The target is a nuclear transport factor 2 family protein from Methanocorpusculum.

Target sequence: MPLSTQTKDQILTLLKKVETCARQGSFAGSEKIIAPDAVLFAPGIEQRGREQFSLKPLVFERSEVKGEGVIAWVSGECTSDGKPGRFSAVLRGTGHAWELVLLHIA

Starting binder sequence: SREASKRLLELFKKAEAREEPEFFAVYLFEDMEEAEGEIELFELRMVKHFLESDIEYLRRRGVKEDSKAMKAVREALERAEKMIAEQ

The predicted pose of the binder on its target:
């Protein structure tokens, strides 16, 4: 079943919150949007667990959200530390909300 | 499910460790094809989406349709589409 527009908007809003955490240099207080066991992959970087997340300033420039059931995924383009890049993400539904479980920045 | 998430994390890790980062989605699908267990439909749809996104990105960057990179991504996409159709 395709994701509703409302669900896609919730996920895009979640990504904006990730941008905010990255800009602030801290993922403290992100427990409602990032799974405790989430993993970040970036060139030369693998950070396992929400509390280990450390990102350079990040902007999601283009995001296409798709999904099925309680799993959603996003692909698009981003700017990381002022350099153009690409990203993909996987999110999981938690009943009333969504949480990021995988983020890959290339 | 939690088990599917753990499996997917290990596939992401394996694909990220391969040498050519521009082929991440291709590598992810290849590793998914080689892994033990059945590929779930959502995994196929996810990787199909990533491969389509790669093609659009390469075109915006001016990469030629007959380039090695474009051929690799399109061939992987064709395989993913066939597997989805077989579900």

Every effect reported here rests on how a structure prediction model rates the interface, so structures and outcomes alike are computed rather than measured.

## Variant 1: F24G

The mutation F24G, in the binder's second helix, is predicted to weaken binding. F24 rests against the target's H104, and with glycine in its place the binder can no longer be positioned on the target with confidence. Glycine both removes the aromatic ring and tends to loosen helices, so either effect could be responsible. The starting design remains the baseline.

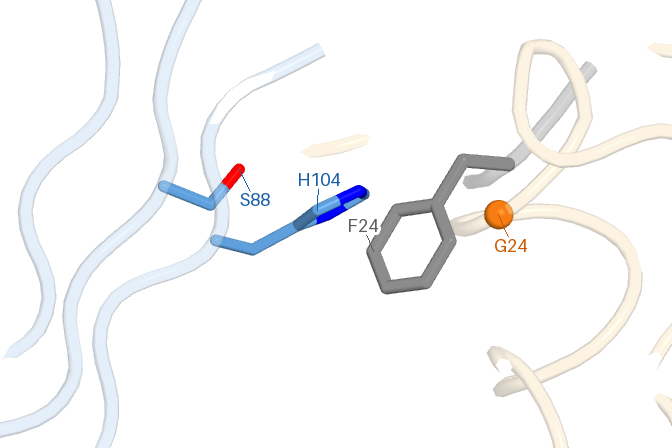
F24G beside the target's S88 and H104, with the old side chain in gray, the new residue in orange and target residues in blue. Throughout, dashed lines are the polar contacts of just the one model drawn; some don't hold up in repeat predictions, and the text doesn't count them.

## Variant 2: F42E

In the binder's third helix, F42E has a negative predicted effect. The phenylalanine lies against the target's I71 and W73, whereas the glutamate variant yields no reliable model of the complex. A carboxylate is costly to withdraw from water, and these two largely nonpolar side chains probably offer little in return. F42 stays.

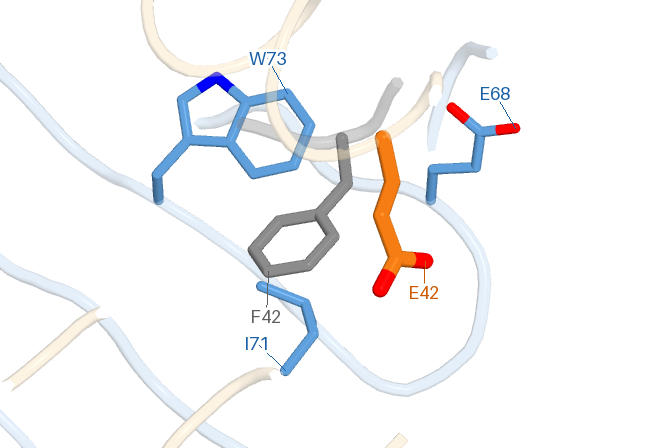
The F42E site, with E68, I71 and W73 of the target.

## Variant 3: K13R

K13R, in the binder's first helix, is predicted to strengthen binding. Lysine and arginine both touch the target's F41, form a salt bridge with its E46 and lie near the like charge of its R48. The variant gives up packing against E46, as well as a salt bridge between binder R2 and target D37.

The contacts therefore do not explain the gain, although arginine's flat guanidinium group may suit a site that has both an aromatic ring and a carboxylate. K13R becomes part of the baseline.

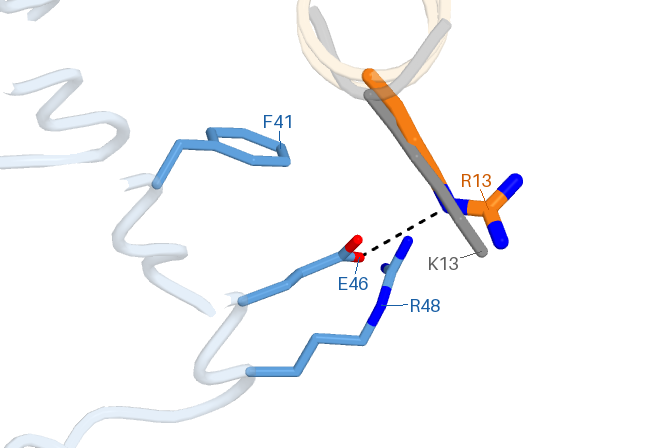
K13R among the target's F41, E46 and R48.

## Variant 4: R60S

The third-helix mutation R60S ranks lower than the baseline. Binder R60 pairs with the target's E77 and leans against its R62, while serine keeps no lasting contact with the target. The salt bridge and packing appear to be worth more than relief from the repulsion between two arginines, and R60 is retained.

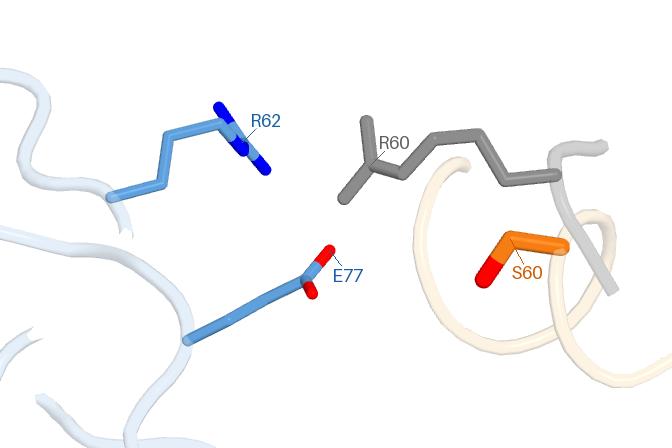
R60S shown with target residues R62 and E77.

## Variant 5: E16H

E16H, in the first helix, brings a large predicted gain. In the baseline, the glutamate makes a hydrogen bond to the target's H104. Histidine settles against the target's F41 and A42 and forms hydrogen bonds to the backbone at A42 and I45.

An imidazole ring combines a flat packing surface with nitrogens that can donate or accept hydrogen bonds. That plausibly suits a site where nonpolar side chains adjoin accessible backbone groups. The baseline now carries K13R/E16H.

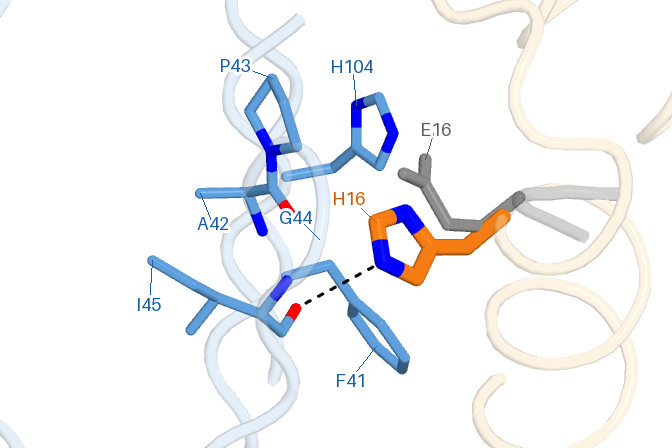
E16H with the target's H104 and its segment from F41 to I45.

## Variant 6: D54L

With D54L in the third helix, predicted binding is essentially unchanged. The aspartate's salt bridge to target R86 gives way to leucine packing on the same arginine. Elsewhere, binder L8 gains contact with target L102, and binder S5 loses its hydrogen bond to target R92. Arginine offers a hydrocarbon stem as well as a charge, so these exchanges may roughly cancel. The mutation is not carried forward.

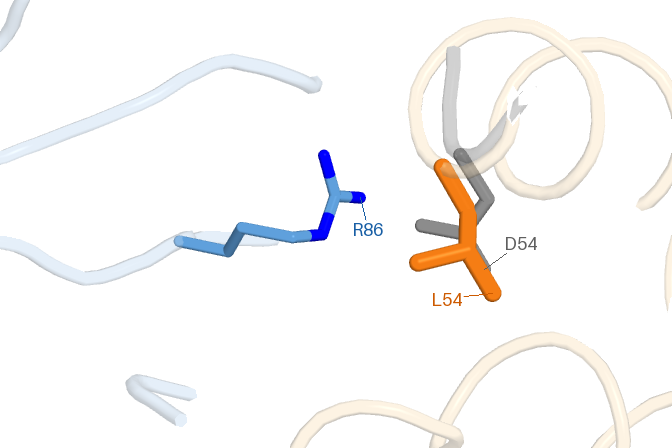
D54L next to R86 of the target.

## Variant 7: F24Y

Adding a hydroxyl to the second-helix phenylalanine, F24Y, is predicted to diminish binding sharply. Tyrosine still meets the target's H104, but the binder's first helix loses contacts: S5 no longer bonds to target R92, L8 leaves target V90, and L9 leaves target L102. One reading is that the hydroxyl cannot be accommodated without shifting the way the helices sit on the target. The baseline keeps F24.

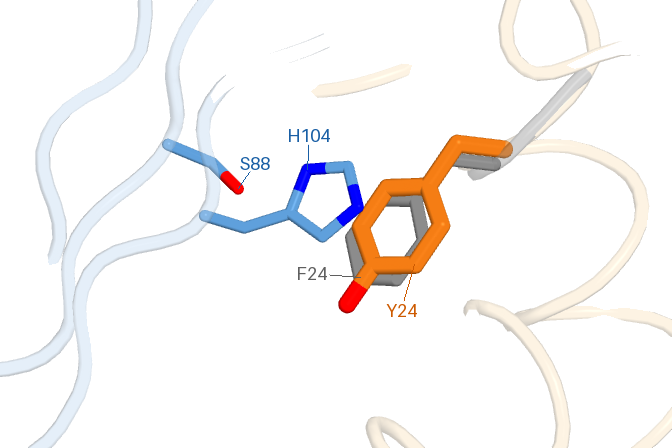
F24Y alongside the target's S88 and H104.

## Variant 8: S5T

The predicted effect of S5T, near the start of the first helix, is positive. Threonine preserves serine's hydrogen bond to the target's R92 and adds packing against its V101. The extra methyl group is the likely source of the gain, since it supplies nonpolar surface while the hydroxyl remains available. The baseline becomes S5T/K13R/E16H.

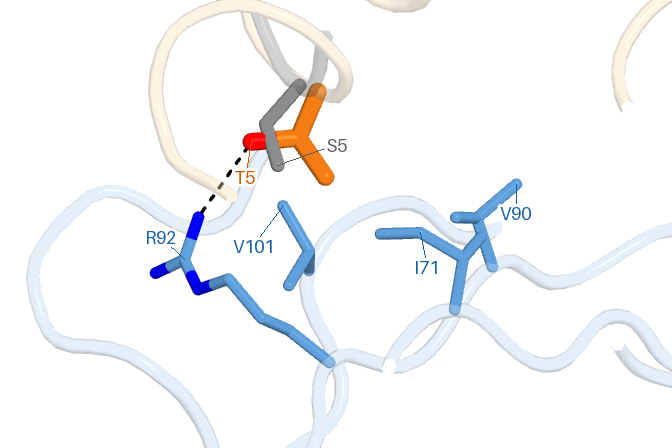
S5T with target residues I71, V90, R92 and V101.

## Variant 9: E56L

E56L, in the third helix, ranks about level with the baseline. The binder's glutamate sits near another negative charge, the target's E64. Leucine removes that pairing but finds no stable partner on the target. Binder M46 also reaches target V90, and binder S53 gains a hydrogen bond to the backbone of target G76, with no evident benefit. The repulsion may be mild to begin with, perhaps screened by water. E56 stays in place.

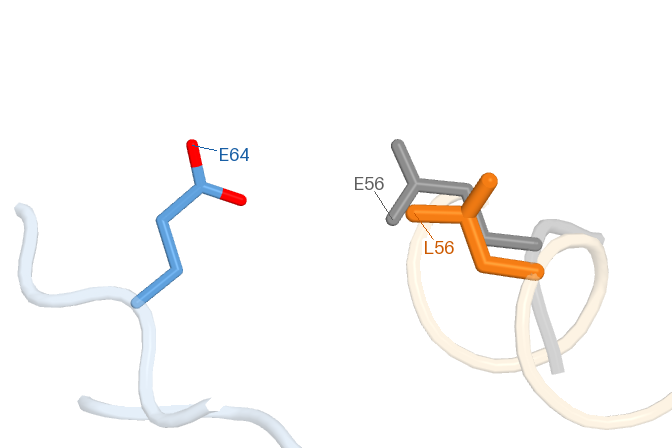
The E56L site and the target's E64.

## Variant 10: M46Y

A large predicted loss follows from M46Y in the third helix. Methionine lies against the target's W73, and tyrosine keeps that contact while also touching the target's V90 and hydrogen bonding to its S88.

The cost appears in the binder's first helix. F12 loses contact with V90, and T5 and H16 lose the hydrogen bonds they make in the baseline to target R92 and H104, respectively. The rigid, bulkier ring may win its own contacts by displacing more valuable ones. M46 is retained.

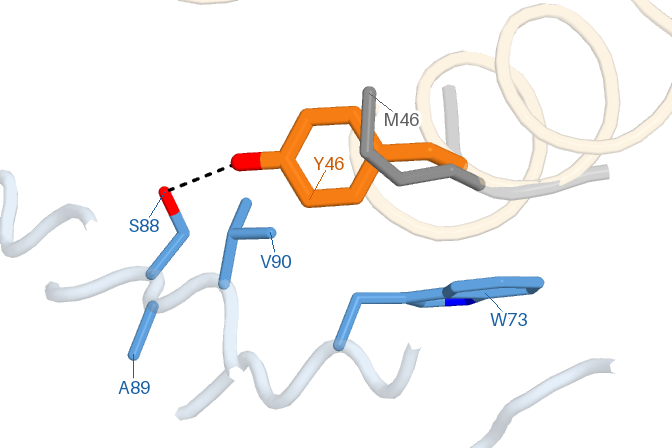
M46Y amid W73, S88, A89 and V90 of the target.

## Variant 11: L9I

The first-helix mutation L9I is predicted to be neutral. Both isomers contact the target's V39 and L102, but leucine also reaches its F41 and isoleucine its V101. Binder R13 meanwhile gains packing against target E46. This hydrophobic patch seems to accept either branching pattern, with one nonpolar contact standing in for another. The baseline keeps L9.

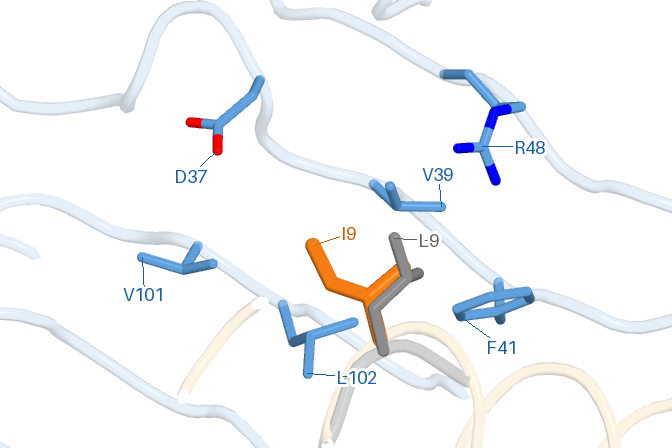
L9I with nearby target residues, including V39, F41, V101 and L102.

## Variant 12: R13Q

R13Q, also in the first helix, makes little difference to predicted binding. Glutamine keeps the contact with target F41, replaces the salt bridge to target E46 with a hydrogen bond, and places no charge beside target R48. Lost attraction and lost repulsion may offset each other. Since lysine ranks below arginine while neutral glutamine matches it, positive charge alone is unlikely to be what this site rewards. R13 remains.

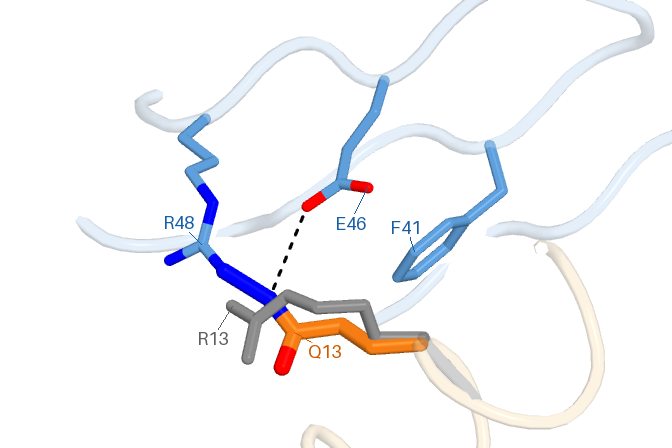
R13Q shown against the target's F41, E46 and R48.

## Variant 13: F24A

F24A, in the second helix, ranks far lower than the baseline. Alanine only grazes the target's H104, against which the phenyl ring had rested. In the first helix, binder L8 and F12 both lose target V90, and binder L9 loses target F41. Alanine favors helices, so the missing ring is a likelier cause than a loosened backbone. The mutation is set aside.

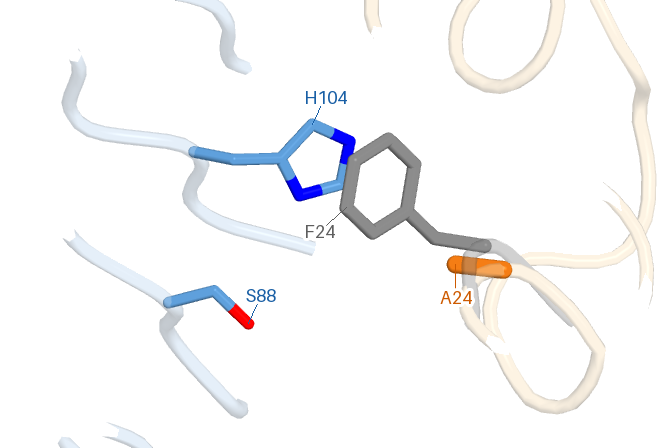
F24A near target residues S88 and H104.

## Variant 14: H49F

Neither a gain nor a loss is predicted for H49F in the third helix. Histidine nestles among the target's E64, K66, W73 and S75, with hydrogen bonds to E64 and W73. Phenylalanine forfeits those bonds but keeps the packing and extends it to target V74.

Elsewhere, binder P21 gains contact with target A106, binder R45 leaves W73, and binder S53 loses its hydrogen bonds to target S75 and R86. The even result suggests that filling this site with a ring matters more than the particular hydrogen bonds. H49 stays in the baseline.

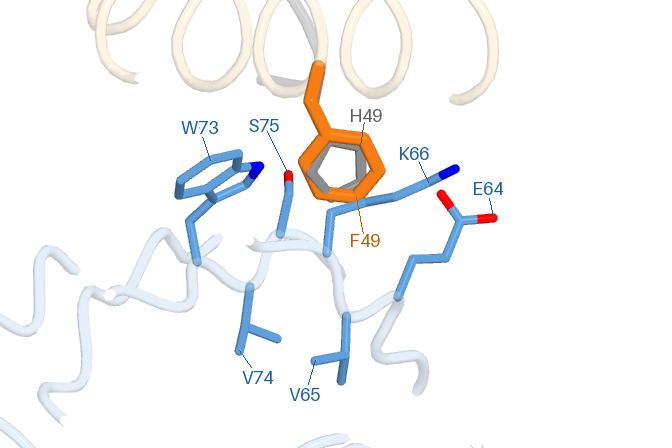
H49F with the target's E64 to K66 and W73 to S75.

## Variant 15: F24Q

F24Q, in the second helix, is predicted to weaken binding greatly. Like phenylalanine, glutamine reaches the target's H104, yet the same contacts disappear as with alanine: binder L8 and F12 with target V90, and binder L9 with target F41.

Touching H104 is evidently not enough. Taken together, the glycine, tyrosine, alanine and glutamine variants suggest that a nonpolar ring of just this size helps to seat the binder's first helix. F24 is kept.

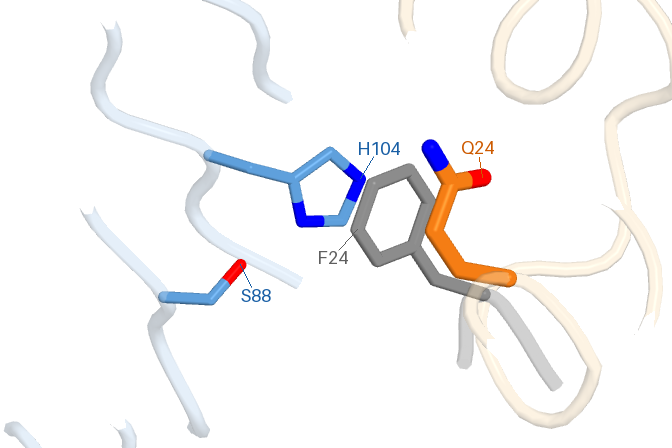
The F24Q site, with S88 and H104 of the target.

## Variant 16: F12L

For F12L, in the first helix, the predicted effect is strongly negative. Phenylalanine spans the target's F41, V90, L102 and H104, of which leucine retains only L102. Its neighbors in the helix also let go: T5 of target R92, L8 of target V90, and L9 of target V39. The broad ring probably anchors this helix in a way that a smaller hydrophobic side chain cannot. The baseline is unchanged.

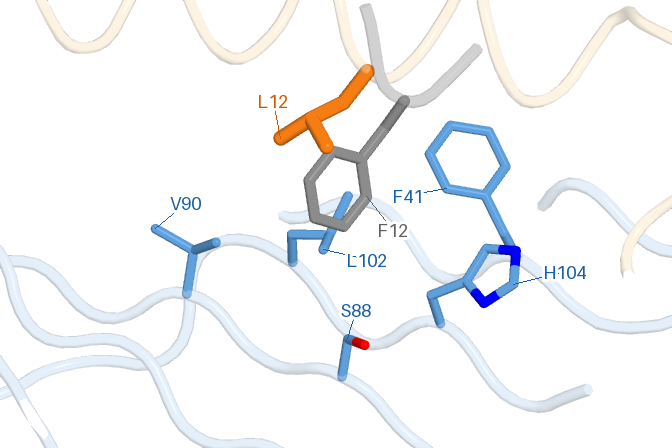
F12L among the target's F41, S88, V90, L102 and H104.

## What the predictions favor

The best design of the series carries S5T/K13R/E16H and ranks far higher than the start, with a confidently predicted interface.

Final binder sequence: SREATKRLLELFRKAHAREEPEFFAVYLFEDMEEAEGEIELFELRMVKHFLESDIEYLRRRGVKEDSKAMKAVREALERAEKMIAEQ

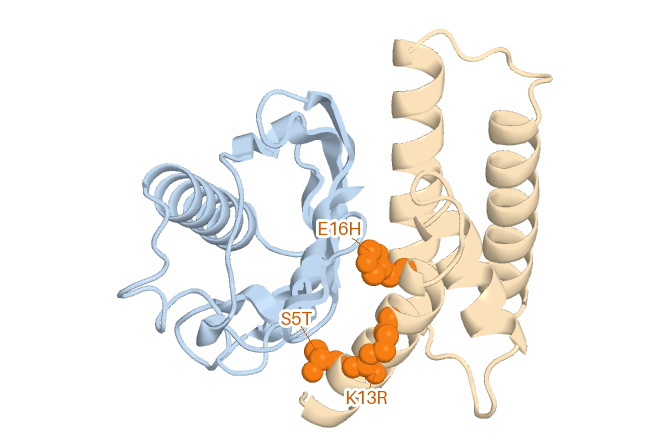
The whole final complex, with the target in pale blue, the binder in pale orange and the side chains of S5T/K13R/E16H as orange spheres.

The predictions favor a binder that covers the nonpolar surface of the target's strands with well-fitted aromatic rings. On the binder, F12 spans the target patch around F41 and V90, F24 meets target H104 and seems to support the first helix, and F42 covers target I71 and W73.

Around these, the favored side chains combine packing with a polar interaction. Histidine at binder position 16 bonds to the target's backbone, threonine at 5 engages target R92 and V101, and arginine at 60 pairs with target E77. At position 13, either arginine or glutamine serves beside target F41 and E46. There is further latitude in the binder for isoleucine at 9, phenylalanine at 49, and leucine at 54 or 56, each tested singly.

The predictions disfavor shrinking the binder's F12 or R60, placing a negative charge at 42, putting tyrosine at 46, and every tested replacement of F24. A new local contact appears to be worth having only if the first helix stays seated on the target.